# Notebook: a minibinder against a DYW domain-containing protein from Pentapetalae

Target sequence: MMKKTGVCKNRGKSWVEFKGVIHRFKAGDRSHPETEAIYKVLEGLIQRIKLEGFTPVTELVLMDVSEEEKEENLNCHSEKLALAYGLLKTSPGTDIRVSKNLRICHDCHCWIKLVSRVLGRVIIVRDQIRFHQFEDGLCSCGDYW

Starting binder sequence: RELSREELRAEFRRLVAEAERRGLSAAEFRRVVEEFFREHMAEFNRLMEEFDDEDEESMRAMREENRLWFDMVEEAMRKLKELRRREAQ

Here is the predicted structure of the unmutated complex.
């Protein structure tokens, strides 16, 4: 039991491990010592993905919801921050491993697919339900998530 | 029933070896591996729910679990890539 308490106990959090250290991110997190570099990478990725034709659909139409839903919107960014840190710290040819405590949202799933193609990187995301490997614009889940 | 990390890893390796022996296609292998992960994910998710990122012992446990699971996933994905390559020939 029960779901209403789940809102109190869980905000979207994502983790990456680099050189034996786990780095945690929540939505909108600016507490990391390298936060400026992380956001620079993230903003650069957002622009590159936009050039590939990506449009953040859910973020544009969720305005019919409360401030609590705005917080849920922010939770969709934790895996993007974790991914940006992974890109900042790892060399090309190294897979990026991201863990998330909630199910990855549709927007982030599509976004990460494109990141994998644009950068030629393999990205593996473990979410609440399953593992997703993103490579060359495709996900191992066959988009059945 | 819960398996130890070593038992889970060994079971996964047997799964991959069996798939190779049976000559599964890439699609069949993916389905078998997804079912294996789904079958064992509930136990891992309970650890994720109990995870305390302010506790060093909890951080250590999470690191060990992530390494185990990501290692298995990467092995599966390498096998899938190999199978896809063979099928393209």
């Amino acid at each position: 039991m029960m779901k209403k308490t789940g809102v109190c106990k869980n905000r979207g959090k994502s983790w990456v491990e680099f050189k034996g250290v786990i780095h945690r991110f929540k939505a909108g997190d600016r507490s990391h010592p390298e936060t400026e570099a992380i956001y620079k990478v993230l903003e650069g990725l957002i622009q590159r993905i936009k050039l590939e034709g990506f449009t953040p659909v859910t973020e544009l139409v969720l305005m019919d919801v409360s401030e609590e839903e705005k917080e849920e919107n922010l939770n969709c960014h934790s895996e993007k921050l974790a991914l940006a840190y992974g890109l900042l710290k790892t060399s090309p040819g190294t897979d990026i491993r991201v863990s998330k405590n909630l199910r990855i949202c549709h927007d982030c799933h599509c976004w990460i697919k494109l990141v994998s193609r644009v950068l030629g990187r393999v990205i593996i995301v473990r979410d609440q339900i399953r593992f997703h490997q993103f490579e060359d614009g495709l996900c191992s889940c066959g988009d059945y998530w | 029933r819960e398996l130890s990390r070593e038992e889970l890893r060994a079971e996964f390796r047997r799964l991959v070896a069996e798939a190779e022996r049976r000559g599964l296609s890439a699609a069949e292998f993916r389905r078998v591996v997804e079912e294996f992960f789904r079958e064992h994910m509930a136990e891992f998710n309970r650890l994720m729910e109990e995870f305390d990122d302010e506790d060093e012992e909890s951080m250590r446990a999470m690191r060990e679990e992530n390494r185990l699971w990501f290692d298995m996933v990467e092995e599966a994905m390498r096998k899938l890539k190999e199978l896809r390559r063979r099928e393209a020939q």

Whether a design binds, and how its side chains sit, is computed throughout; nothing here was measured at the bench.

## Step 1: E34M and F70H

The two mutations go onto the starting design together, and they are expected to weaken binding by a wide margin. In the starting design, binder E34 on helix 2 only grazes target R130. F70 on helix 3 lies against target R97, V98, I124 and R126. The model gives no trustworthy placement for either new side chain. Histidine is smaller and more polar than phenylalanine, which probably suits this largely greasy contact less well. The starting design stays the running best.

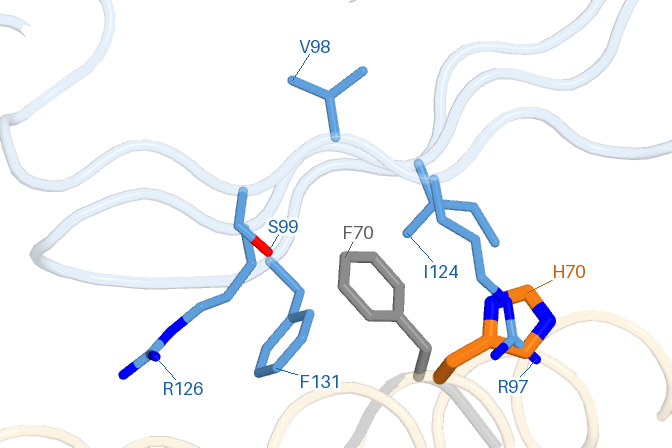
F70H, with the old side chain in gray, the new one in orange and target residues R97, V98, S99, I124, R126 and F131 in blue, the variant laid onto the earlier design's pose. Dashes in these pictures mark polar contacts in a single prediction; the text follows the consensus of the predictions, so the two can differ.

## Step 2: N45S and F70V

Predicted affinity for the target after N45S and F70V: much reduced. N45 on helix 2 hydrogen-bonds to target R126 and to the backbone of Q128, while F70 fills the same patch as before. The new contacts cannot be read with confidence. Valine stays greasy but is much smaller than phenylalanine, so lost bulk may contribute; the share owed to N45S is unknown. The running best is unchanged.

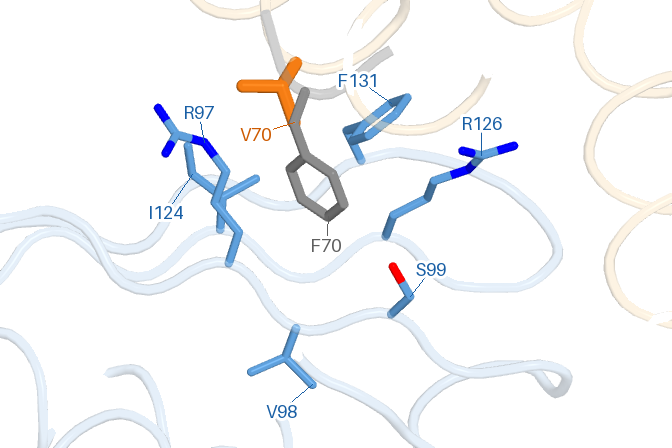
F70V beside target residues R97, V98, S99, I124, R126 and F131.

## Step 3: F51I and R67Q

With F51I and R67Q, binding of the binder to the target is predicted to stay level with the running best. F51, in the loop between helices 2 and 3, sits against target W15; I51 leans on R24 instead. R67 on helix 3 forms a salt bridge with target E17, and Q67 has no steady contact. Elsewhere, F44 and N66 pick up contacts with W15, which may offset the losses. Neither mutation is carried forward.

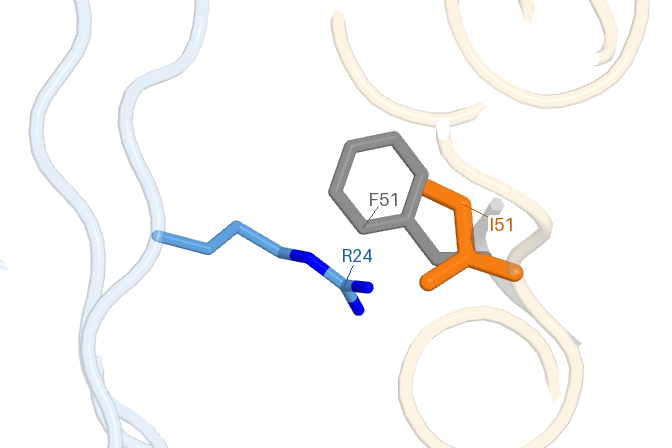
F51I near target residue R24, with the old binder laid onto the new pose.

## Step 4: N66S and K81R

The form carrying N66S and K81R is predicted to grip the target less tightly. On helix 3 of the running best, N66 hydrogen-bonds to target S99, and K81 forms a salt bridge with E135. The variant's own contacts are too uncertain to interpret. Serine remains polar and arginine keeps lysine's positive charge, so the chemistry offers no clear explanation. Both mutations are dropped.

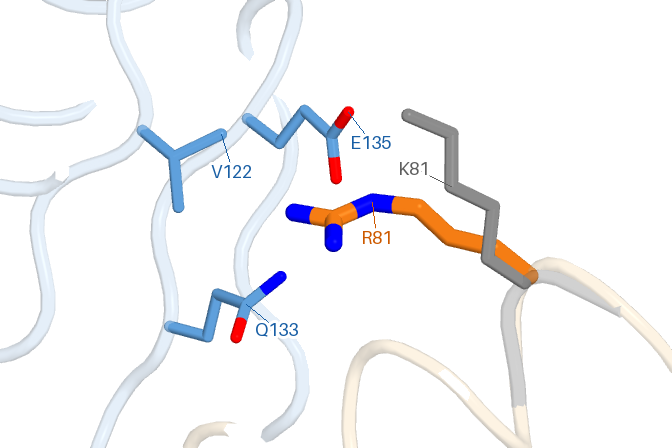
K81R near target residues V122, Q133 and E135, the variant laid onto the earlier design's pose.

## Step 5: E34M and M48E

E34M and M48E together are expected to weaken binding severely. M48 on helix 2 touches target W15, K100 and N101; E34 has only its light contact with R130. The modelled pose is again too unsure to show what replaces them. A charged glutamate is probably a poor substitute for greasy methionine beside W15, although E34M may also matter. The starting design remains the running best.

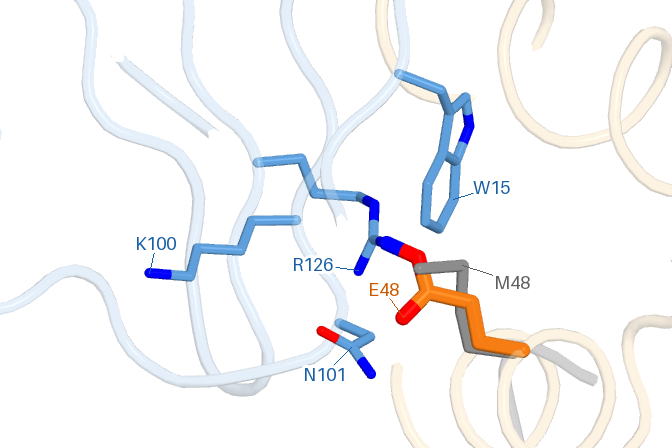
M48E beside target residues W15, K100, N101 and R126.

## Step 6: R63K and F70Y

Predicted affinity for the target after R63K and F70Y: reduced. R63 on helix 3 lies along target E17, G20 and I22 and hydrogen-bonds to the backbone of G20. Lysine keeps the positive charge but has a different head group. Tyrosine keeps F70's aromatic ring and adds a polar hydroxyl, which may be unwelcome in a patch that phenylalanine fills. No reliable new contacts separate the two effects, and neither mutation is kept.

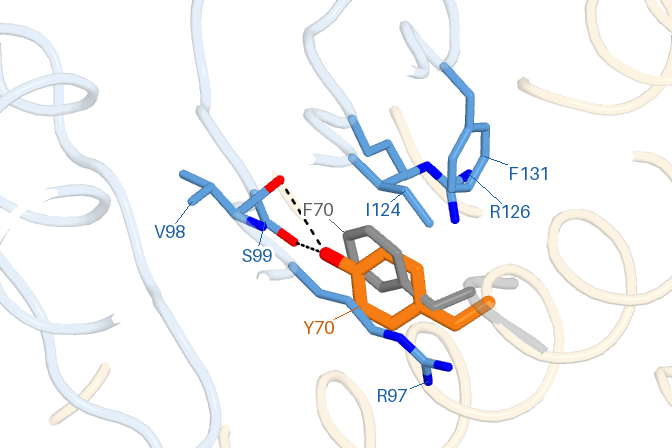
F70Y beside target residues R97, V98, S99, I124, R126 and F131.

## Step 7: N45R and F51L

Once N45R and F51L are in place, binding to the target is expected to decrease relative to the running best. N45 gives up its hydrogen bonds to target R126 and the Q128 backbone, and R45 merely brushes Q128 and I129. L51 loses F51's contact with W15 and finds no steady replacement. Arginine also brings positive charge towards R126, a likely handicap. The running best stands.

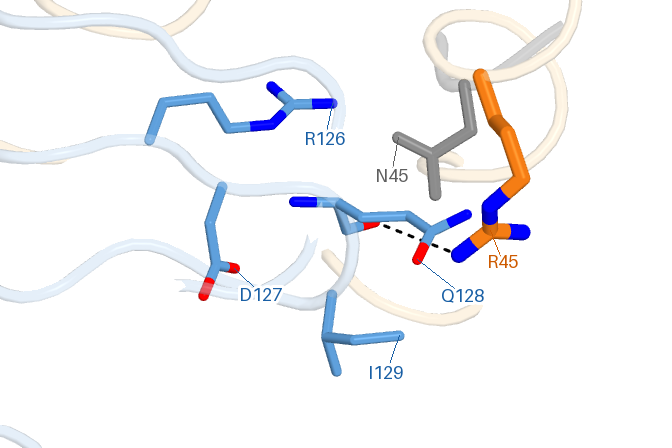
N45R near target residues R126, D127, Q128 and I129.

## Step 8: F37Q and M59R

The F37Q and M59R form of the binder is predicted to grip the target more tightly. The contacts do not say why: F37 on helix 2 rests against target F131, whereas Q37 just skims R130 and F131. M59, at the start of helix 3, touches I22, but R59 has no lasting partner. The pair was tried only together, so credit cannot be divided. Both mutations are carried forward in a new running best.

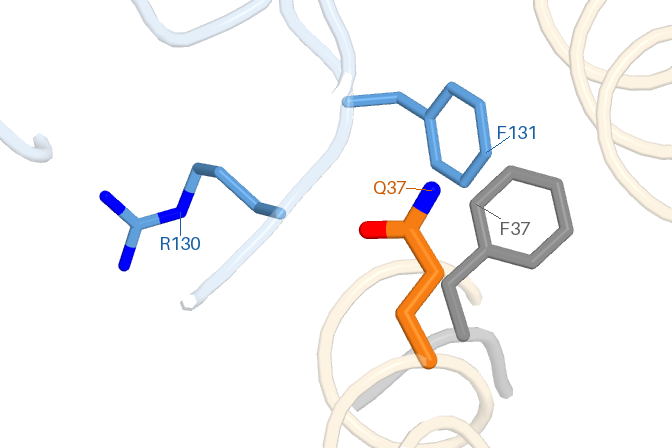
F37Q near target residues R130 and F131.

## Step 9: E34W and F70D

E34W and F70D are expected to weaken binding greatly. In the new running best, E34 still has little contact with R130, and F70 lies against target R97, I124 and F131. Neither replacement has a dependable modelled position. Aspartate could attract R97, but it is small and charged, and so probably a poor filler beside I124 and F131. Both mutations are set aside.

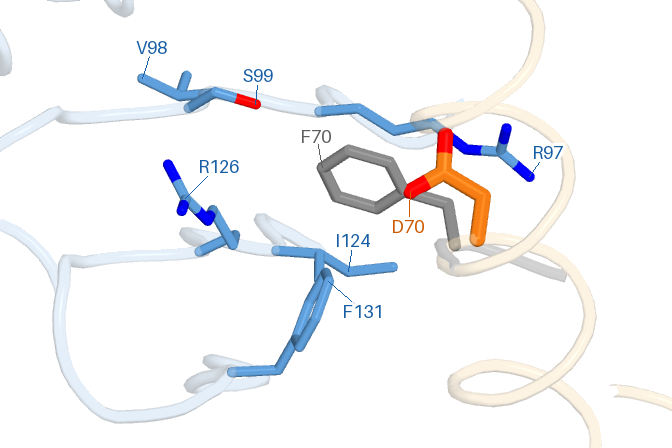
F70D beside target residues R97, V98, S99, I124, R126 and F131, the variant laid onto the earlier design's pose.

## Step 10: R59Q

Predicted affinity for the target after R59Q: improved. This mutation stands alone, so the gain belongs to it. R59 has no steady contact, while Q59 rests against target I22 and hydrogen-bonds to its backbone. That new anchor is a plausible reason for the gain. Around it, E34 settles against R130 and Q37 reaches the D127 backbone, though M41 loses contacts with I129 and R130. Q59 joins Q37 in the running best.

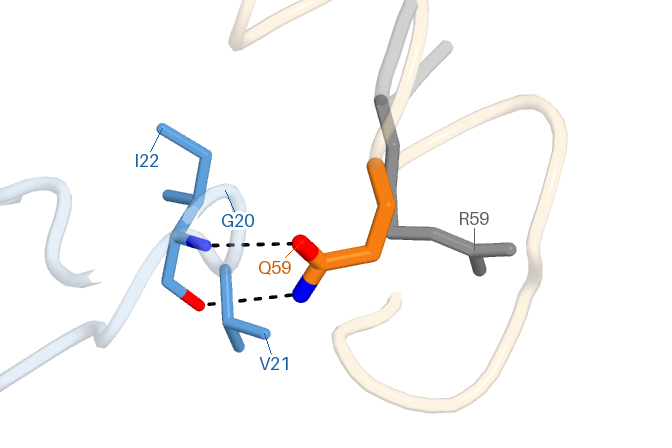
R59Q near target residues G20, V21 and I22.

## Step 11: R30Y and M77F

With R30Y and M77F, binding to the target is predicted to increase relative to the running best. Y30 on helix 2 touches target C141, just as R30 did. F77 on helix 3 keeps M77's neighbours, F131, Q133 and S140. The list of partners therefore hardly changes at either site, but an aromatic ring at 77 may suit F131 better. The two effects are not separated. Both mutations are carried forward.

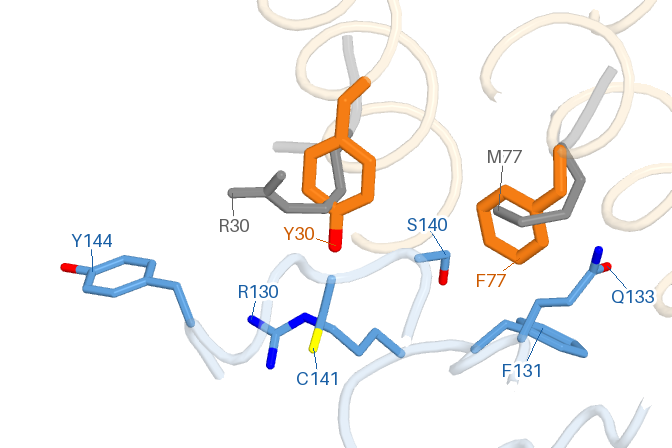
M77F and R30Y near target residues R130, F131, Q133, S140, C141 and Y144.

## Step 12: M62L and N66M

The M62L and N66M form is predicted to grip the target more tightly. L62 on helix 3 keeps M62's contact with target W15 but leaves I22. M66 gives up N66's hydrogen bond to S99 and lies against W15 instead. More greasy surface at W15 may outweigh the lost hydrogen bond. Nearby, the backbone of F51 bonds to R24 as D53 loses its salt bridge there. Both mutations enter the running best.

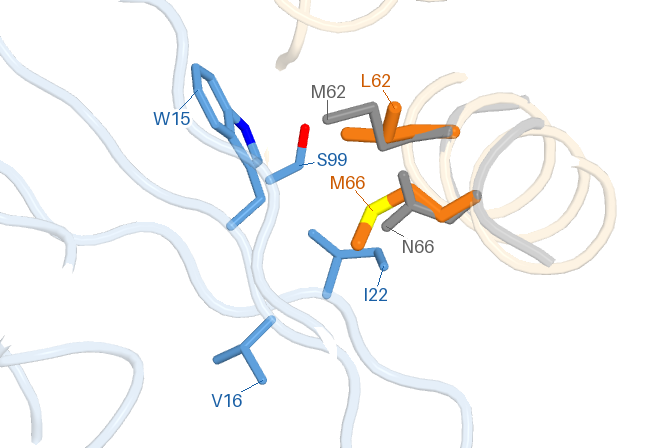
N66M and M62L near target residues W15, V16, I22 and S99.

## Step 13: M48L

M48L is expected to leave binding as it is. In the running best, M48 touches target W15, K100, N101 and R126; L48 retains only W15. Since this mutation is tested alone, the other three contacts appear dispensable in the model. Leucine is still greasy, which may be what matters beside W15. With no predicted gain, M48 stays.

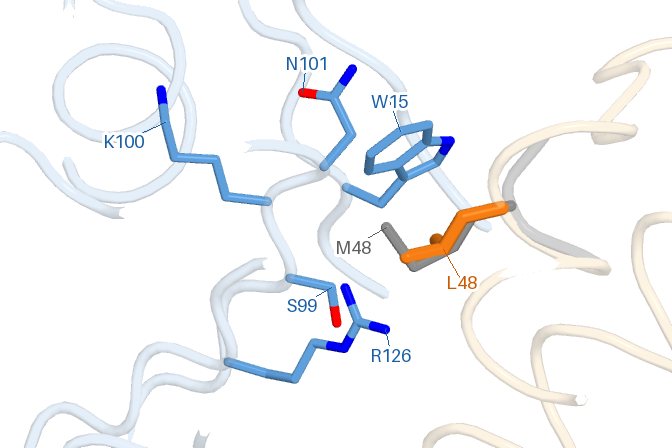
M48L beside target residues W15, S99, K100, N101 and R126.

## Step 14: Q37E and F70A

Predicted affinity for the target after Q37E and F70A: reduced. E37 still rests against target F131, as Q37 does. A70, however, touches only R97, where F70 also reaches V98, I124, R126 and F131. D71 loses its salt bridge with R97 as well. Alanine's small size probably leaves much of the patch uncovered, though Q37E could also contribute. Neither mutation is kept.

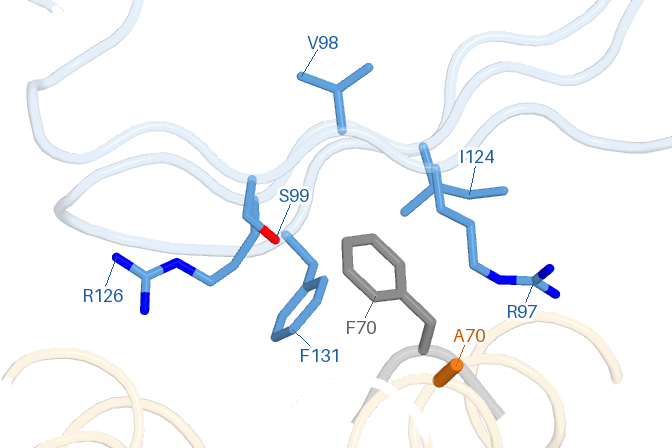
F70A beside target residues R97, V98, S99, I124, R126 and F131.

## Step 15: F51R and F70Y

Once F51R and F70Y are combined, binding to the target is expected to fall far below the running best. Y70 gains hydrogen bonds to S99 and the V98 backbone and still touches R97, I124 and F131. R51 keeps W15 but loses I22 and brings its positive charge close to target R24. That repulsion is a likely cost, apparently not repaid by the new hydrogen bonds. The running best is unchanged.

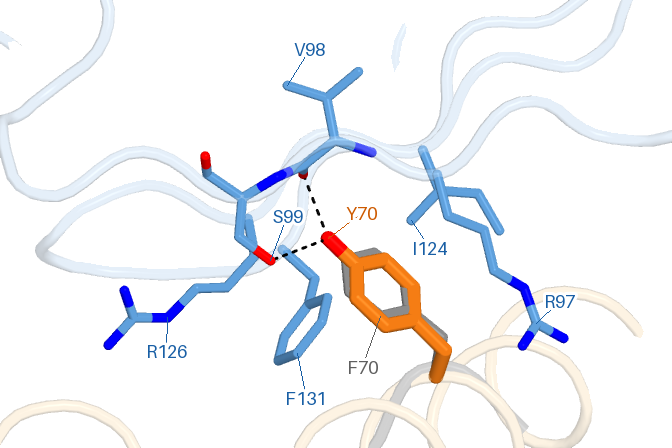
F70Y beside target residues R97, V98, S99, I124, R126 and F131.

## Step 16: M48Q and F70D

The M48Q and F70D form is predicted to grip the target less tightly. Q48 retains W15 alone, and D70 retains R97 alone. Y30 gains contacts with R130 and F131, but Q37 and M41 both leave F131. Aspartate's charge may suit R97, yet it leaves the rest of F70's patch unfilled. The pair does not show how much M48Q matters. Both are dropped.

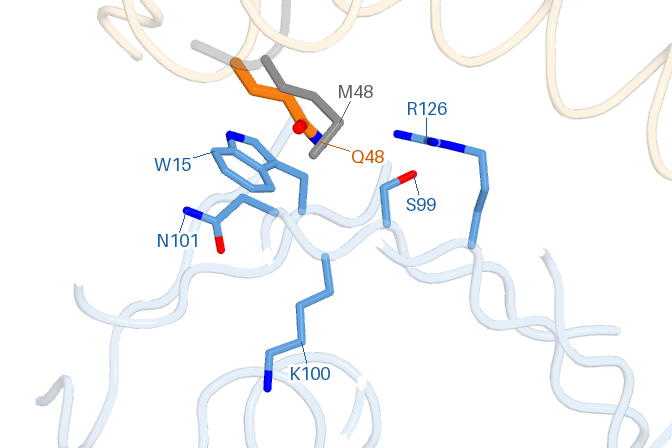
M48Q beside target residues W15, S99, K100, N101 and R126.

## Step 17: M48N and F70L

M48N and F70L are expected to weaken binding by a large margin. N48 keeps only W15, and L70 keeps only R97. The disturbance spreads: N45 loses its hydrogen bond to R126, and F51 leaves W15. Leucine is greasy but lacks phenylalanine's ring, so greasiness alone may not be enough at 70. The polar N48 may add to the loss. The running best keeps M48 and F70.

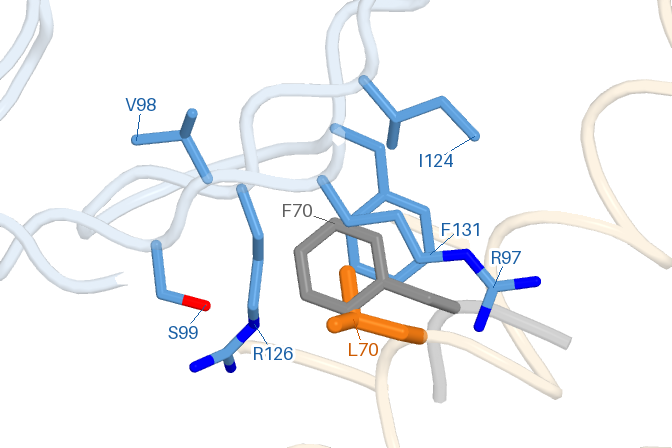
F70L beside target residues R97, V98, S99, I124, R126 and F131.

## Step 18: F70Q and F77R

With F70Q and F77R, binding to the target is predicted to decrease relative to the running best. Q70 touches only R97. R77 forms a salt bridge with target D95 and a hydrogen bond to Q133, but it also sits near the like-charged R97. The whole binder shifts in the model, so the loss cannot be pinned on one contact. F70 and F77 both stay.

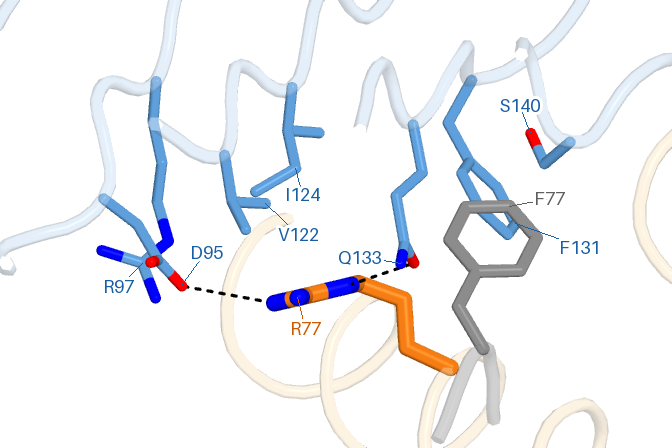
F77R near target residues D95, R97, V122, I124, F131, Q133 and S140.

## Step 19: E74T

The E74T form is predicted to grip the target just as tightly. E74 on helix 3 forms a salt bridge with target R97 but sits close to D95, which is also negative. T74 hydrogen-bonds to R97 and removes that clash of charges. One effect may cancel the other. E74 remains in the running best.

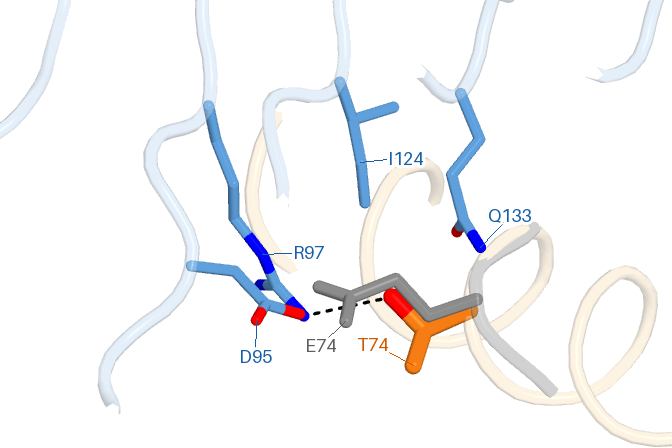
E74T near target residues D95, R97, I124 and Q133.

## The overall best

The best design is the one reached at step 12. It carries R30Y, F37Q, M59Q, M62L, N66M and M77F relative to the start, and its predicted binding is far stronger.

Final binder sequence: RELSREELRAEFRRLVAEAERRGLSAAEFYRVVEEFQREHMAEFNRLMEEFDDEDEESQRALREEMRLWFDMVEEAFRKLKELRRREAQ

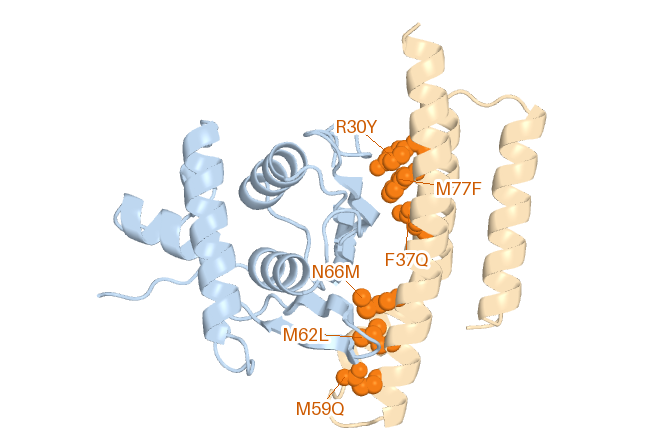
The whole final complex, with the target in pale blue, the binder in pale orange and the side chains that differ from the start as orange spheres.

## What this target wants from a binder

The predictions favor a phenylalanine at binder position 70, filling the patch formed by target R97, V98, I124, R126 and F131. Histidine, valine, tyrosine, aspartate, alanine, leucine and glutamine all coincide with weaker predicted binding there, though always alongside a second mutation.

Around target W15, greasy side chains look best. Position 48 accepts methionine or leucine equally well, while its polar and charged replacements appear only in weaker pairs. L62 and M66 improve the prediction together. At 51, phenylalanine is the safe choice: isoleucine holds level in its pair, but arginine, near target R24, belongs to a much weaker one.

Position 59 favors glutamine, which bonds to the backbone of I22; this is the clearest single gain. Position 77 favors a phenylalanine against F131, Q133 and S140, with the caveat that it arrived with Y30. Q37 is also part of the best design, for reasons the contacts leave open.

Charge needs matching to the target's many arginines. N45, bonded to R126, is best left alone, and added positive charge at 45, 51 or 77 is best avoided, although each was tested only in a pair. Acidic E34 and D71 pair with R130 and R97 in the final model. At 74, glutamate and threonine are predicted to serve equally well.